Side-chain replacements in a minibinder against the eIF3 subunit K PCI domain

The target is the PCI domain of eukaryotic translation initiation factor 3 subunit K from Aspergillus clavatus.

Target sequence: FDCYANLALLKLYQFNPHLLQAETATNILAKALTVFPSPAFSLCLALLPAHTQPFPTADADASQTSDFVESVQKLARLSTLLESAQYAQFWSTLNSDDLYADLVADVAGFEELVRIRIAVEVGKAFREINAEVLEQWFDLRSREALEKFVTEVCGWEVDKAGPNGTVVKVPSNKENE

Starting binder sequence: SEALRARIAQLEDVLRQAEALIESYEAQMAAAEDGGGLSDLEMNEYDFYLFLYPMAQEALREVQEELRANS

This is the structural model for those sequences.
């Protein structure tokens, strides 16, 4: 985040409320996706004007309001998947449609932030995980990329000698014991 | 007008939650003199709430003005 640039942008939108429409709102919601699990996404939804909530109004311009409401619904879907730990489905949903990719495109480091947040939650819940499962949970397309991420970023161990294929081992901690 | 009052209550709750989170992270930073402050993930969340707070303040001001004008 660049606080000064964001504050200047907010002041511009105060004087030109029509410019505060889909682009700024969707960028804020997309950024809130990177801070799960937390109230960030729901707080952002609560911040939006009532006419931009997920429920369309009868009086709105159907094409413009429908496009924005659809964007908010897509972002809310992604938030639900992350908050309920459905990580593989999150990535498949994100990758299913260019519209999803466009919604998060302006968030710098979006995928890496999400991967790191997933790693924190996985490290709280598991002592070991099958490498194939983690490839899907992190959306890492090769075993080499997975092994690099878990060892270099997470500090986890890769065990290839097990009878059930390659397993990733998380160091013991208070939450995964 | 009832809808506007409900909106004000909602925005006041957003401000309350954001302020509590900001204060909690700032207290954590103040307690950690020589490192062990916020992790990168905690800093990202703190920066997000610092960004959200002034937006919520402005949204609340706008709704309060609308309520006054429509009362």
């Amino acid at each position: 985040f660049d606080c000064y640039a964001n504050l200047a942008l907010l002041k511009l939108y105060q004087f030109n409320p029509h410019l505060l429409q889909a682009e700024t709102a969707t960028n804020i919601l997309a950024k809130a996706l990177t801070v799960f699990p937390s109230p960030a996404f729901s707080l952002c939804l609560a911040l939006l004007p009532a006419h931009t909530q997920p429920f369309p109004t009868a009086d709105a311009d159907a094409s413009q309001t429908s496009d924005f409401v659809e964007s908010v619904q897509k972002l809310a879907r992604l938030s639900t998947l992350l908050e309920s730990a459905q990580y593989a489905q999150f990535w498949s949903t994100l990758n299913s449609d260019d519209l999803y990719a466009d919604l998060v495109a302006d968030v710098a480091g979006f995928e890496e932030l999400v991967r790191i947040r997933i790693a924190v939650e996985v490290g709280k819940a598991f002592r070991e995980i099958n490498a194939e499962v983690l490839e899907q949970w992190f959306d890492l397309r090769s075993r080499e990329a997975l092994e690099k991420f878990v060892t270099e970023v997470c500090g986890w161990e890769v065990d290839k000698a097990g009878p059930n294929g390659t397993v990733v081992k998380v160091p013991s901690n208070k939450e995964n014991e | 007008s009832e809808a506007l009052r409900a909106r004000i209550a909602q925005l006041e709750d957003v401000l309350r939650q954001a302020e509590a989170l900001i204060e909690s992270y700032e207290a954590q930073m103040a307690a950690a003199e020589d490192g062990g402050g916020l992790s990168d993930l905690e800093m990202n969340e703190y920066d997000f709430y610092l960004f959200l707070y002034p937006m919520a303040q402005e949204a609340l001001r706008e709704v309060q003005e609308e309520l006054r004008a429509n009362s």

All structures and outcomes here are computed predictions, untested by experiment.

The first round changes binder Leu11 to Tyr and Glu45 to Phe. Leu11, in helix 1, rests against target Leu47, while Glu45, in helix 2, touches target Val35 and forms a salt bridge with target Arg117. Predicted binding is much weaker, and the binder cannot be placed with confidence. Added bulk or the lost charge pair could be responsible. The starting sequence remains the working design.

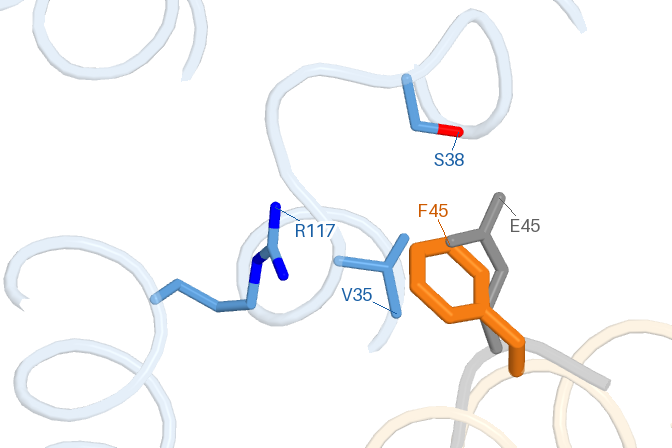
Binder Glu45 to Phe, with the old side chain in gray, the new one in orange, and target Val35, Ser38 and Arg117 in blue. Throughout, dashed lines are the polar contacts of just the one model drawn; a bond that most other predictions lack is treated as absent in the text.

Round two changes Phe48 to Ser and Leu52 to Tyr, both in helix 2. Phe48 sits among target Lys31, Ala32, Ala40 and Cys44, and Leu52 meets target Leu43. The pair is predicted to be very damaging, leaving no reliable binding arrangement. Serine probably cannot cover the largely nonpolar patch under the ring, though the tyrosine may also contribute.

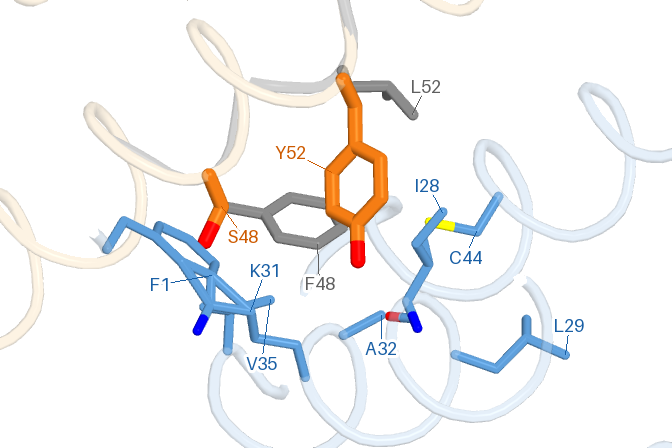
Binder Phe48 to Ser and Leu52 to Tyr, overlaid on the earlier pose near target Ile28, Lys31, Ala32 and Cys44.

Next come Asp47 to His and Met55 to Asn, on the same helix. Asp47 has no consistent partner, whereas Met55 lies against target Ile28. The modelled interaction gets far weaker and its geometry becomes uncertain. A short, polar asparagine may be a poor substitute for methionine beside isoleucine.

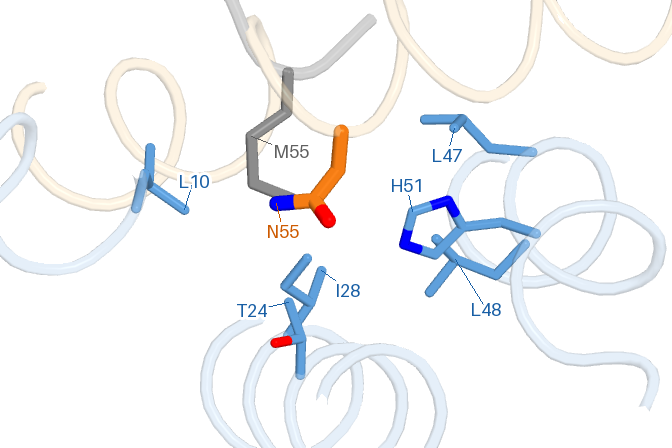
Binder Met55 to Asn near target Thr24, Ile28 and Leu47.

Round four changes Asn44 to Gln and Asp47 to Glu in helix 2. Asn44 only grazes target Thr34, Val35 and Leu113, and Asp47 makes no lasting contact. This variant is a much better predicted binder and becomes the working design. Gln44 settles against target Val35, while Glu47 brushes target Phe1 and Cys3. Each replacement adds one methylene and keeps the functional group, so extra reach may explain the gain, though neither can be credited alone.

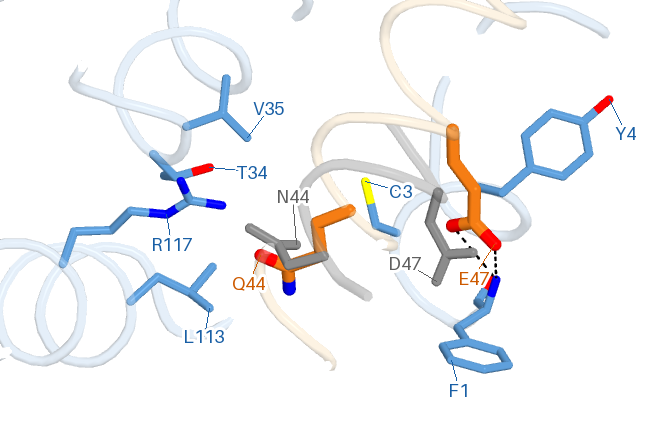
Binder Asn44 to Gln and Asp47 to Glu near target Phe1, Cys3, Thr34 and Val35.

Round five combines Leu21 to Phe in helix 1 with Tyr49 to Trp in helix 2. Both old residues touch target Pro39, and Tyr49 also meets target Ala40 and Leu43. Predicted binding is far weaker. The new rings keep the same partners, so the contacts do not explain the loss.

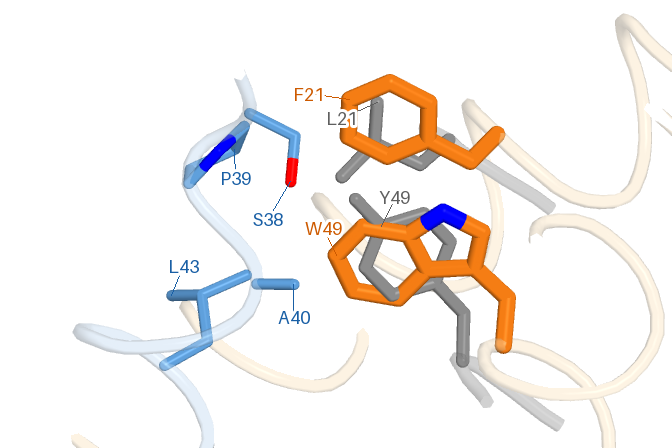
Binder Leu21 to Phe and Tyr49 to Trp near target Pro39, Ala40 and Leu43.

In round six the replacements are Tyr49 to Lys and Phe51 to Glu. Tyr49 covers target Pro39, Ala40 and Leu43, and Phe51, further along helix 2, contacts target Leu7 and Ile28. The result is a much poorer predicted binder with no dependable placement. Lysine may be ill suited to the nonpolar surface that tyrosine covers.

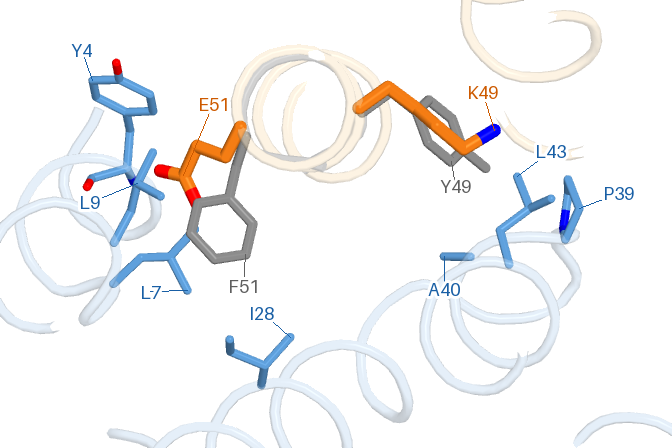
Binder Tyr49 to Lys and Phe51 to Glu, overlaid on the earlier pose near target Leu7, Ile28, Pro39 and Leu43.

Round seven starts from those same residues and contacts, changing Tyr49 to Met and Phe51 to Val. The modelled interaction gets much weaker. Met49 keeps tyrosine's partners, while Val51 touches target Tyr4 and Leu7 but misses target Ile28. Binder Arg7 loses its hydrogen bond to the target Leu47 backbone, and binder Gln17 shifts from target Leu43 to Pro39. New contacts, from Leu11 to target Ala46 and a hydrogen bond from Glu45 to target Ser38, evidently do not compensate. Hydrophobicity alone may be insufficient at position 49.

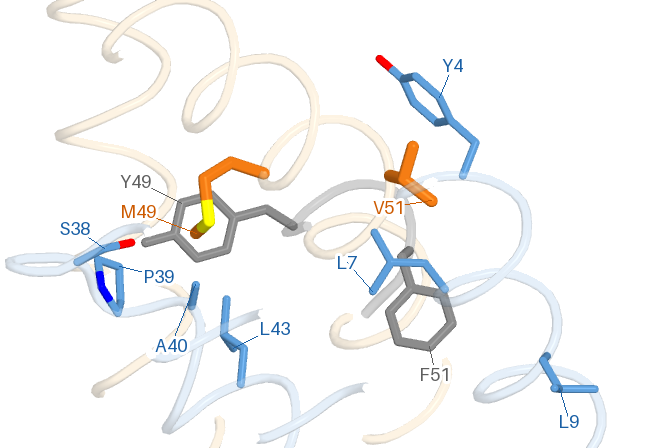
Binder Tyr49 to Met and Phe51 to Val near target Tyr4, Leu7, Pro39 and Leu43.

Round eight pairs Glu47 to Leu with Phe48 to Tyr. Glu47 lightly touches target Phe1 and Cys3, and Phe48 nestles among target Lys31, Ala32, Ala40 and Cys44. Together they are predicted to be severely damaging, and no convincing complex emerges. The added hydroxyl may lack room or a hydrogen-bond partner, although the leucine's effect cannot be separated.

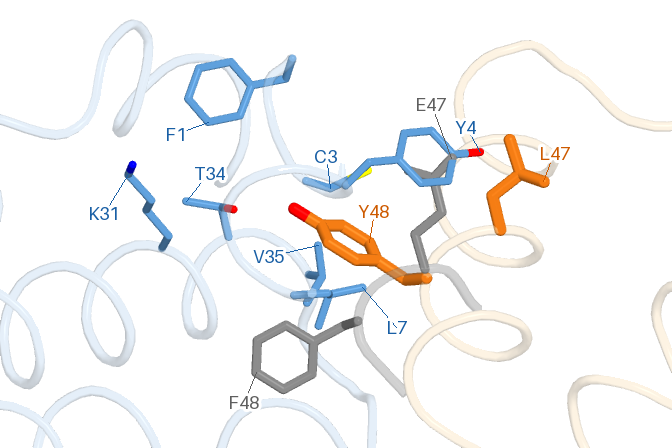
Binder Glu47 to Leu and Phe48 to Tyr near target Phe1, Cys3, Lys31 and Val35.

Round nine changes Phe48 to Leu, in that same patch, and Ala59 to Leu, at a helix 2 position without a steady contact. Predicted binding is much weaker, with the binder's position unresolved. Leucine is nonpolar but may not reproduce the broad, flat face of Phe48. Bulk at position 59 could also interfere.

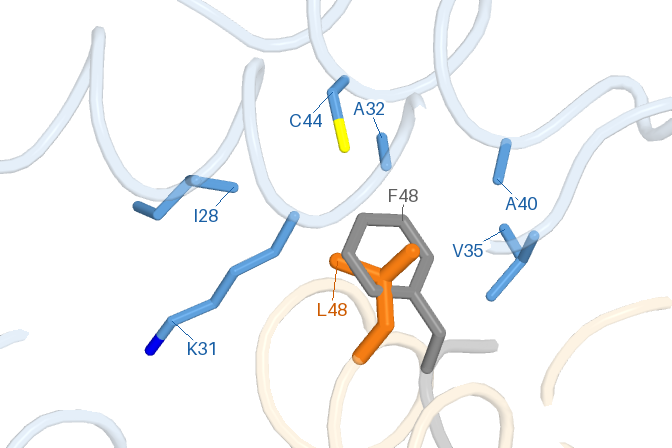
Binder Phe48 to Leu near target Lys31, Ala32, Ala40 and Cys44.

Round ten brings Leu21 to Phe and Phe51 to Asp. Leu21 touches target Pro39, and Phe51 touches target Leu7 and Ile28. Predicted binding is stronger, and both replacements join Gln44 and Glu47 in the working design. Phe21 stays against target Pro39, Asp51 has no regular partner, and Leu52 leaves target Leu43. Gln44 gains a hydrogen bond to the target Thr34 backbone and contact with target Leu113, while Glu45 gains a hydrogen bond to target Ser38.

The binder may be settling into a better fit, though either replacement could drive that. In hindsight, Phe21 is acceptable and the ring at position 51 dispensable in this setting, which makes losing Tyr49 the likelier problem in rounds five to seven.

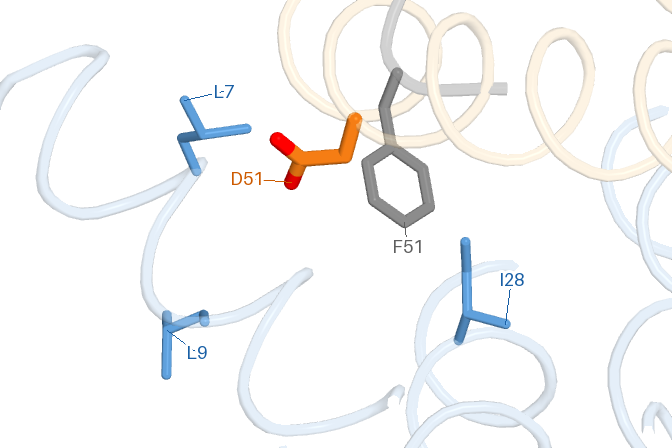
Binder Phe51 to Asp near target Leu7, Leu9 and Ile28.

Round eleven changes Arg7 to Tyr and Glu45 to Arg. From helix 1, Arg7 hydrogen bonds to the backbone of target Ala46 and Leu47, while Glu45 bonds to target Ser38. The variant is a far poorer predicted binder and has no trustworthy pose. Tyrosine probably cannot match arginine's several hydrogen-bond donors, and a positive charge at position 45 may repel target Arg117.

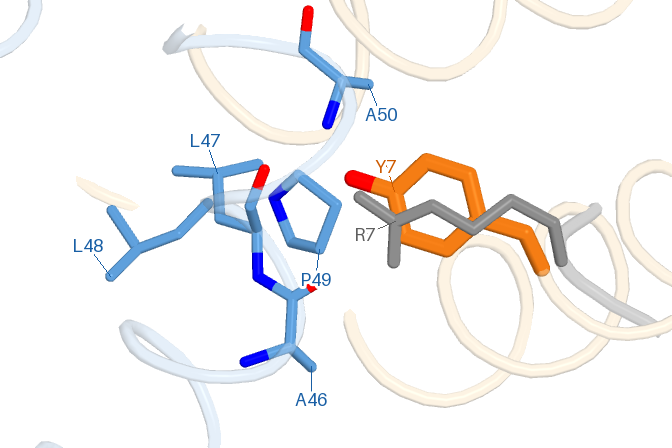
Binder Arg7 to Tyr, overlaid on the earlier pose near target Ala46, Leu47 and Leu48.

Round twelve tries Gln44 to Ser and Ala59 to Ile. Gln44 hydrogen bonds to target Thr34 and Arg117 and lies against target Val35 and Leu113, while Ala59 just reaches target Leu47. The modelled interaction weakens greatly. Ser44 only skims target Arg117, and Ile59 keeps alanine's marginal contact. Serine is probably too short to sustain glutamine's network.

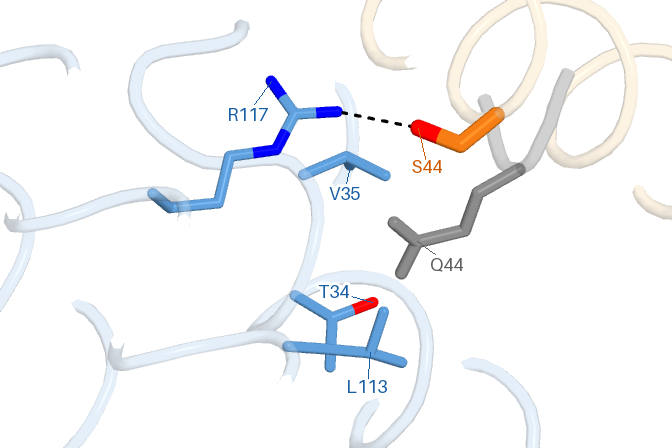
Binder Gln44 to Ser near target Thr34, Val35, Leu113 and Arg117.

Round thirteen changes Gln44 to Leu and Tyr49 to Phe. Gln44 holds the network just described, and Tyr49 now hydrogen bonds to target Ser38 and the target Ala40 backbone while touching target Ala40 and Leu43. This combination is predicted to be highly damaging. Both new residues keep the nonpolar contacts but lose the hydrogen bonds. Glu45 also loses its bond to target Ser38, although Leu52 regains target Leu43. The polar groups therefore seem to matter at one or both positions.

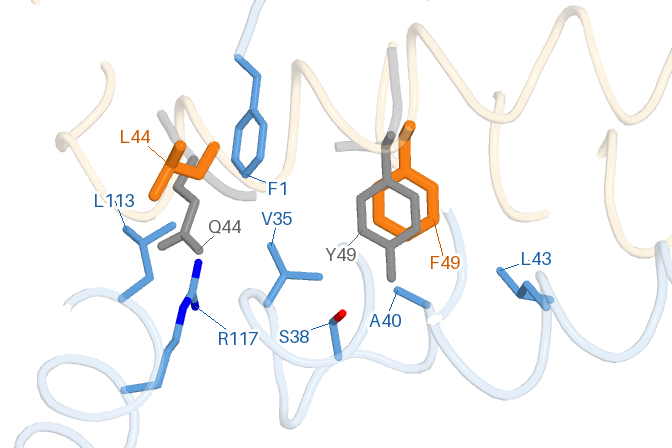
Binder Gln44 to Leu and Tyr49 to Phe near target Val35, Ser38, Ala40 and Leu113.

Helix 1 receives both replacements in round fourteen, Arg7 to Phe and Val14 to Leu. Arg7 bonds to the backbone of target Ala46 and Leu47, and Val14 meets target Leu43. Predicted binding is far weaker, without a clear docking arrangement. A phenyl ring cannot donate those hydrogen bonds, a likely cost, and the larger leucine may add crowding.

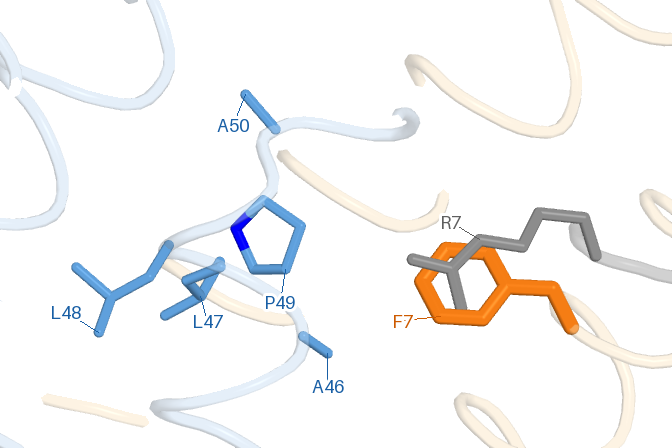
Binder Arg7 to Phe near target Ala46, Leu47 and Leu48.

Round fifteen changes Phe21 to Asn and Glu45 to Ser. Phe21 leans on target Pro39, and Glu45 hydrogen bonds to target Ser38. The modelled interaction gets much weaker, and the binder's placement is doubtful. The smaller side chains may leave the proline uncovered and the target serine out of reach.

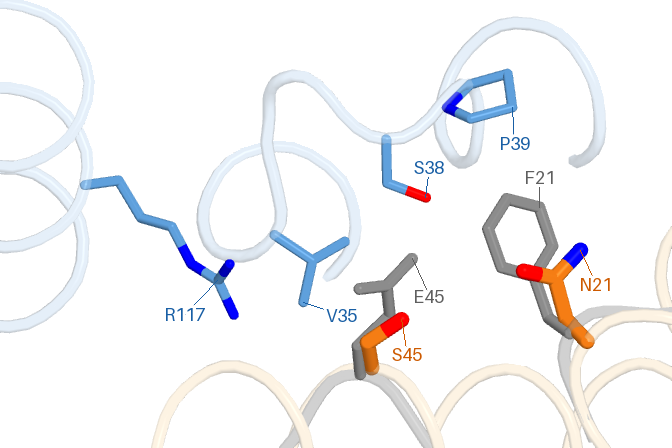
Binder Phe21 to Asn and Glu45 to Ser, overlaid on the earlier pose near target Ser38 and Pro39.

Round sixteen combines Arg7 to Phe with Phe48 to Tyr. Arg7 holds the backbone of target Ala46 and Leu47, and Phe48 contacts target Ile28, Lys31, Ala32, Val35, Ala40 and Cys44. A much poorer predicted binder results, with no credible pose. Lost hydrogen bonds and a buried hydroxyl are both plausible causes.

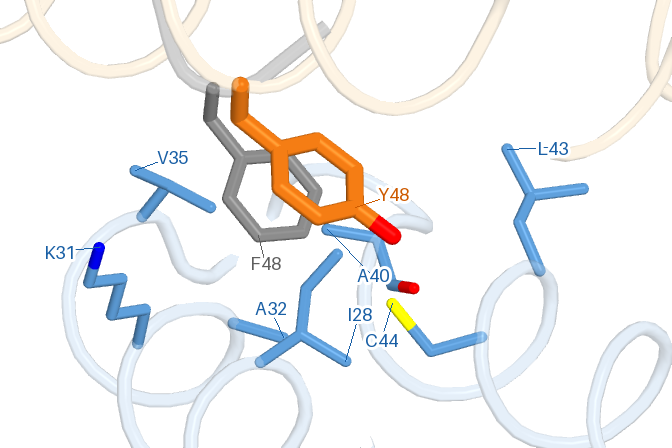
Binder Phe48 to Tyr, overlaid on the earlier pose near target Ile28, Ala32, Val35 and Cys44.

Round seventeen changes Arg7 to Ile and Ala59 to Leu. Arg7 makes those same backbone bonds, and Ala59 grazes target Leu47. The pair is predicted to be very damaging, and the complex cannot be modelled reliably. Isoleucine's lack of side-chain donors is a likely reason, though extra bulk at position 59 may share the blame.

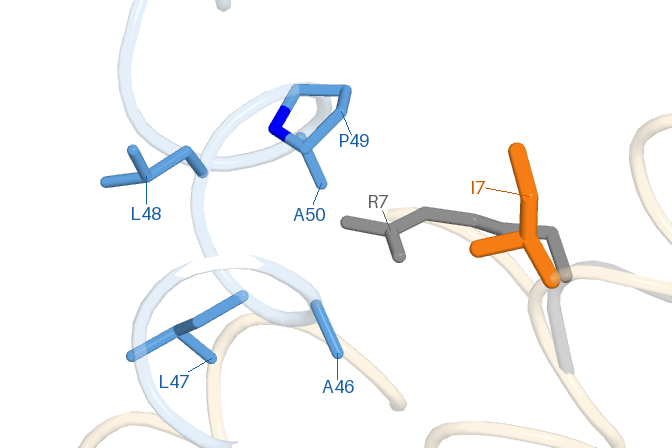
Binder Arg7 to Ile, overlaid on the earlier pose near target Ala46, Leu47 and Leu48.

The best design overall comes from round ten and carries Leu21 to Phe, Asn44 to Gln, Asp47 to Glu and Phe51 to Asp. It is a far better predicted binder than the start, with a confidently modelled interface.

Final binder sequence: SEALRARIAQLEDVLRQAEAFIESYEAQMAAAEDGGGLSDLEMQEYEFYLDLYPMAQEALREVQEELRANS

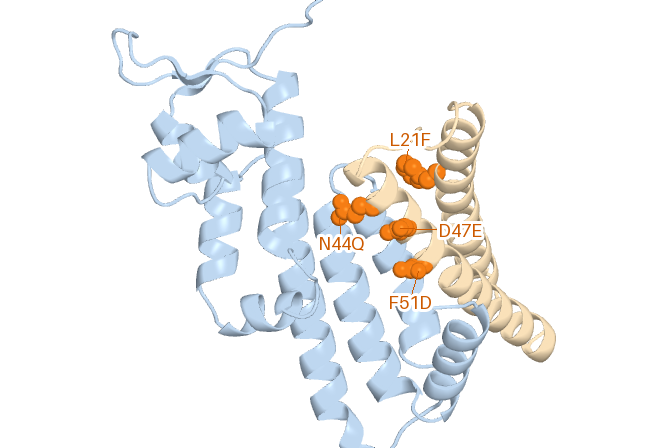
The whole final complex, with the target in pale blue, the binder in pale orange and side chains that differ from the start as orange spheres.

For this target, the predictions favor a nonpolar core flanked by well-placed hydrogen bonds, although paired replacements leave each position's preference an inference. On helix 2, Phe48 fills the patch around target Ala32, Val35, Ala40 and Cys44, while Leu52 and Met55 cover target Ile28, and Leu41 meets target Ile116 and Arg117. On helix 1, Gln10, Leu11, Val14 and Gln17 line target Leu43, Ala46 and Leu47, and nonpolar Phe21 covers target Pro39.

Around that core, the predictions favor arginine at binder position 7 for the target backbone, glutamine at 44 to reach target Thr34 and Arg117, and glutamate at 45 and tyrosine at 49 to bond with target Ser38. Acidic residues are accommodated at binder positions 47 and 51. The predictions argue against shrinking Phe48 or giving it a hydroxyl, against shortening the hydrogen-bonding side chains or removing their polar groups, and, less certainly, against adding bulk at binder positions 11, 14, 52 and 59.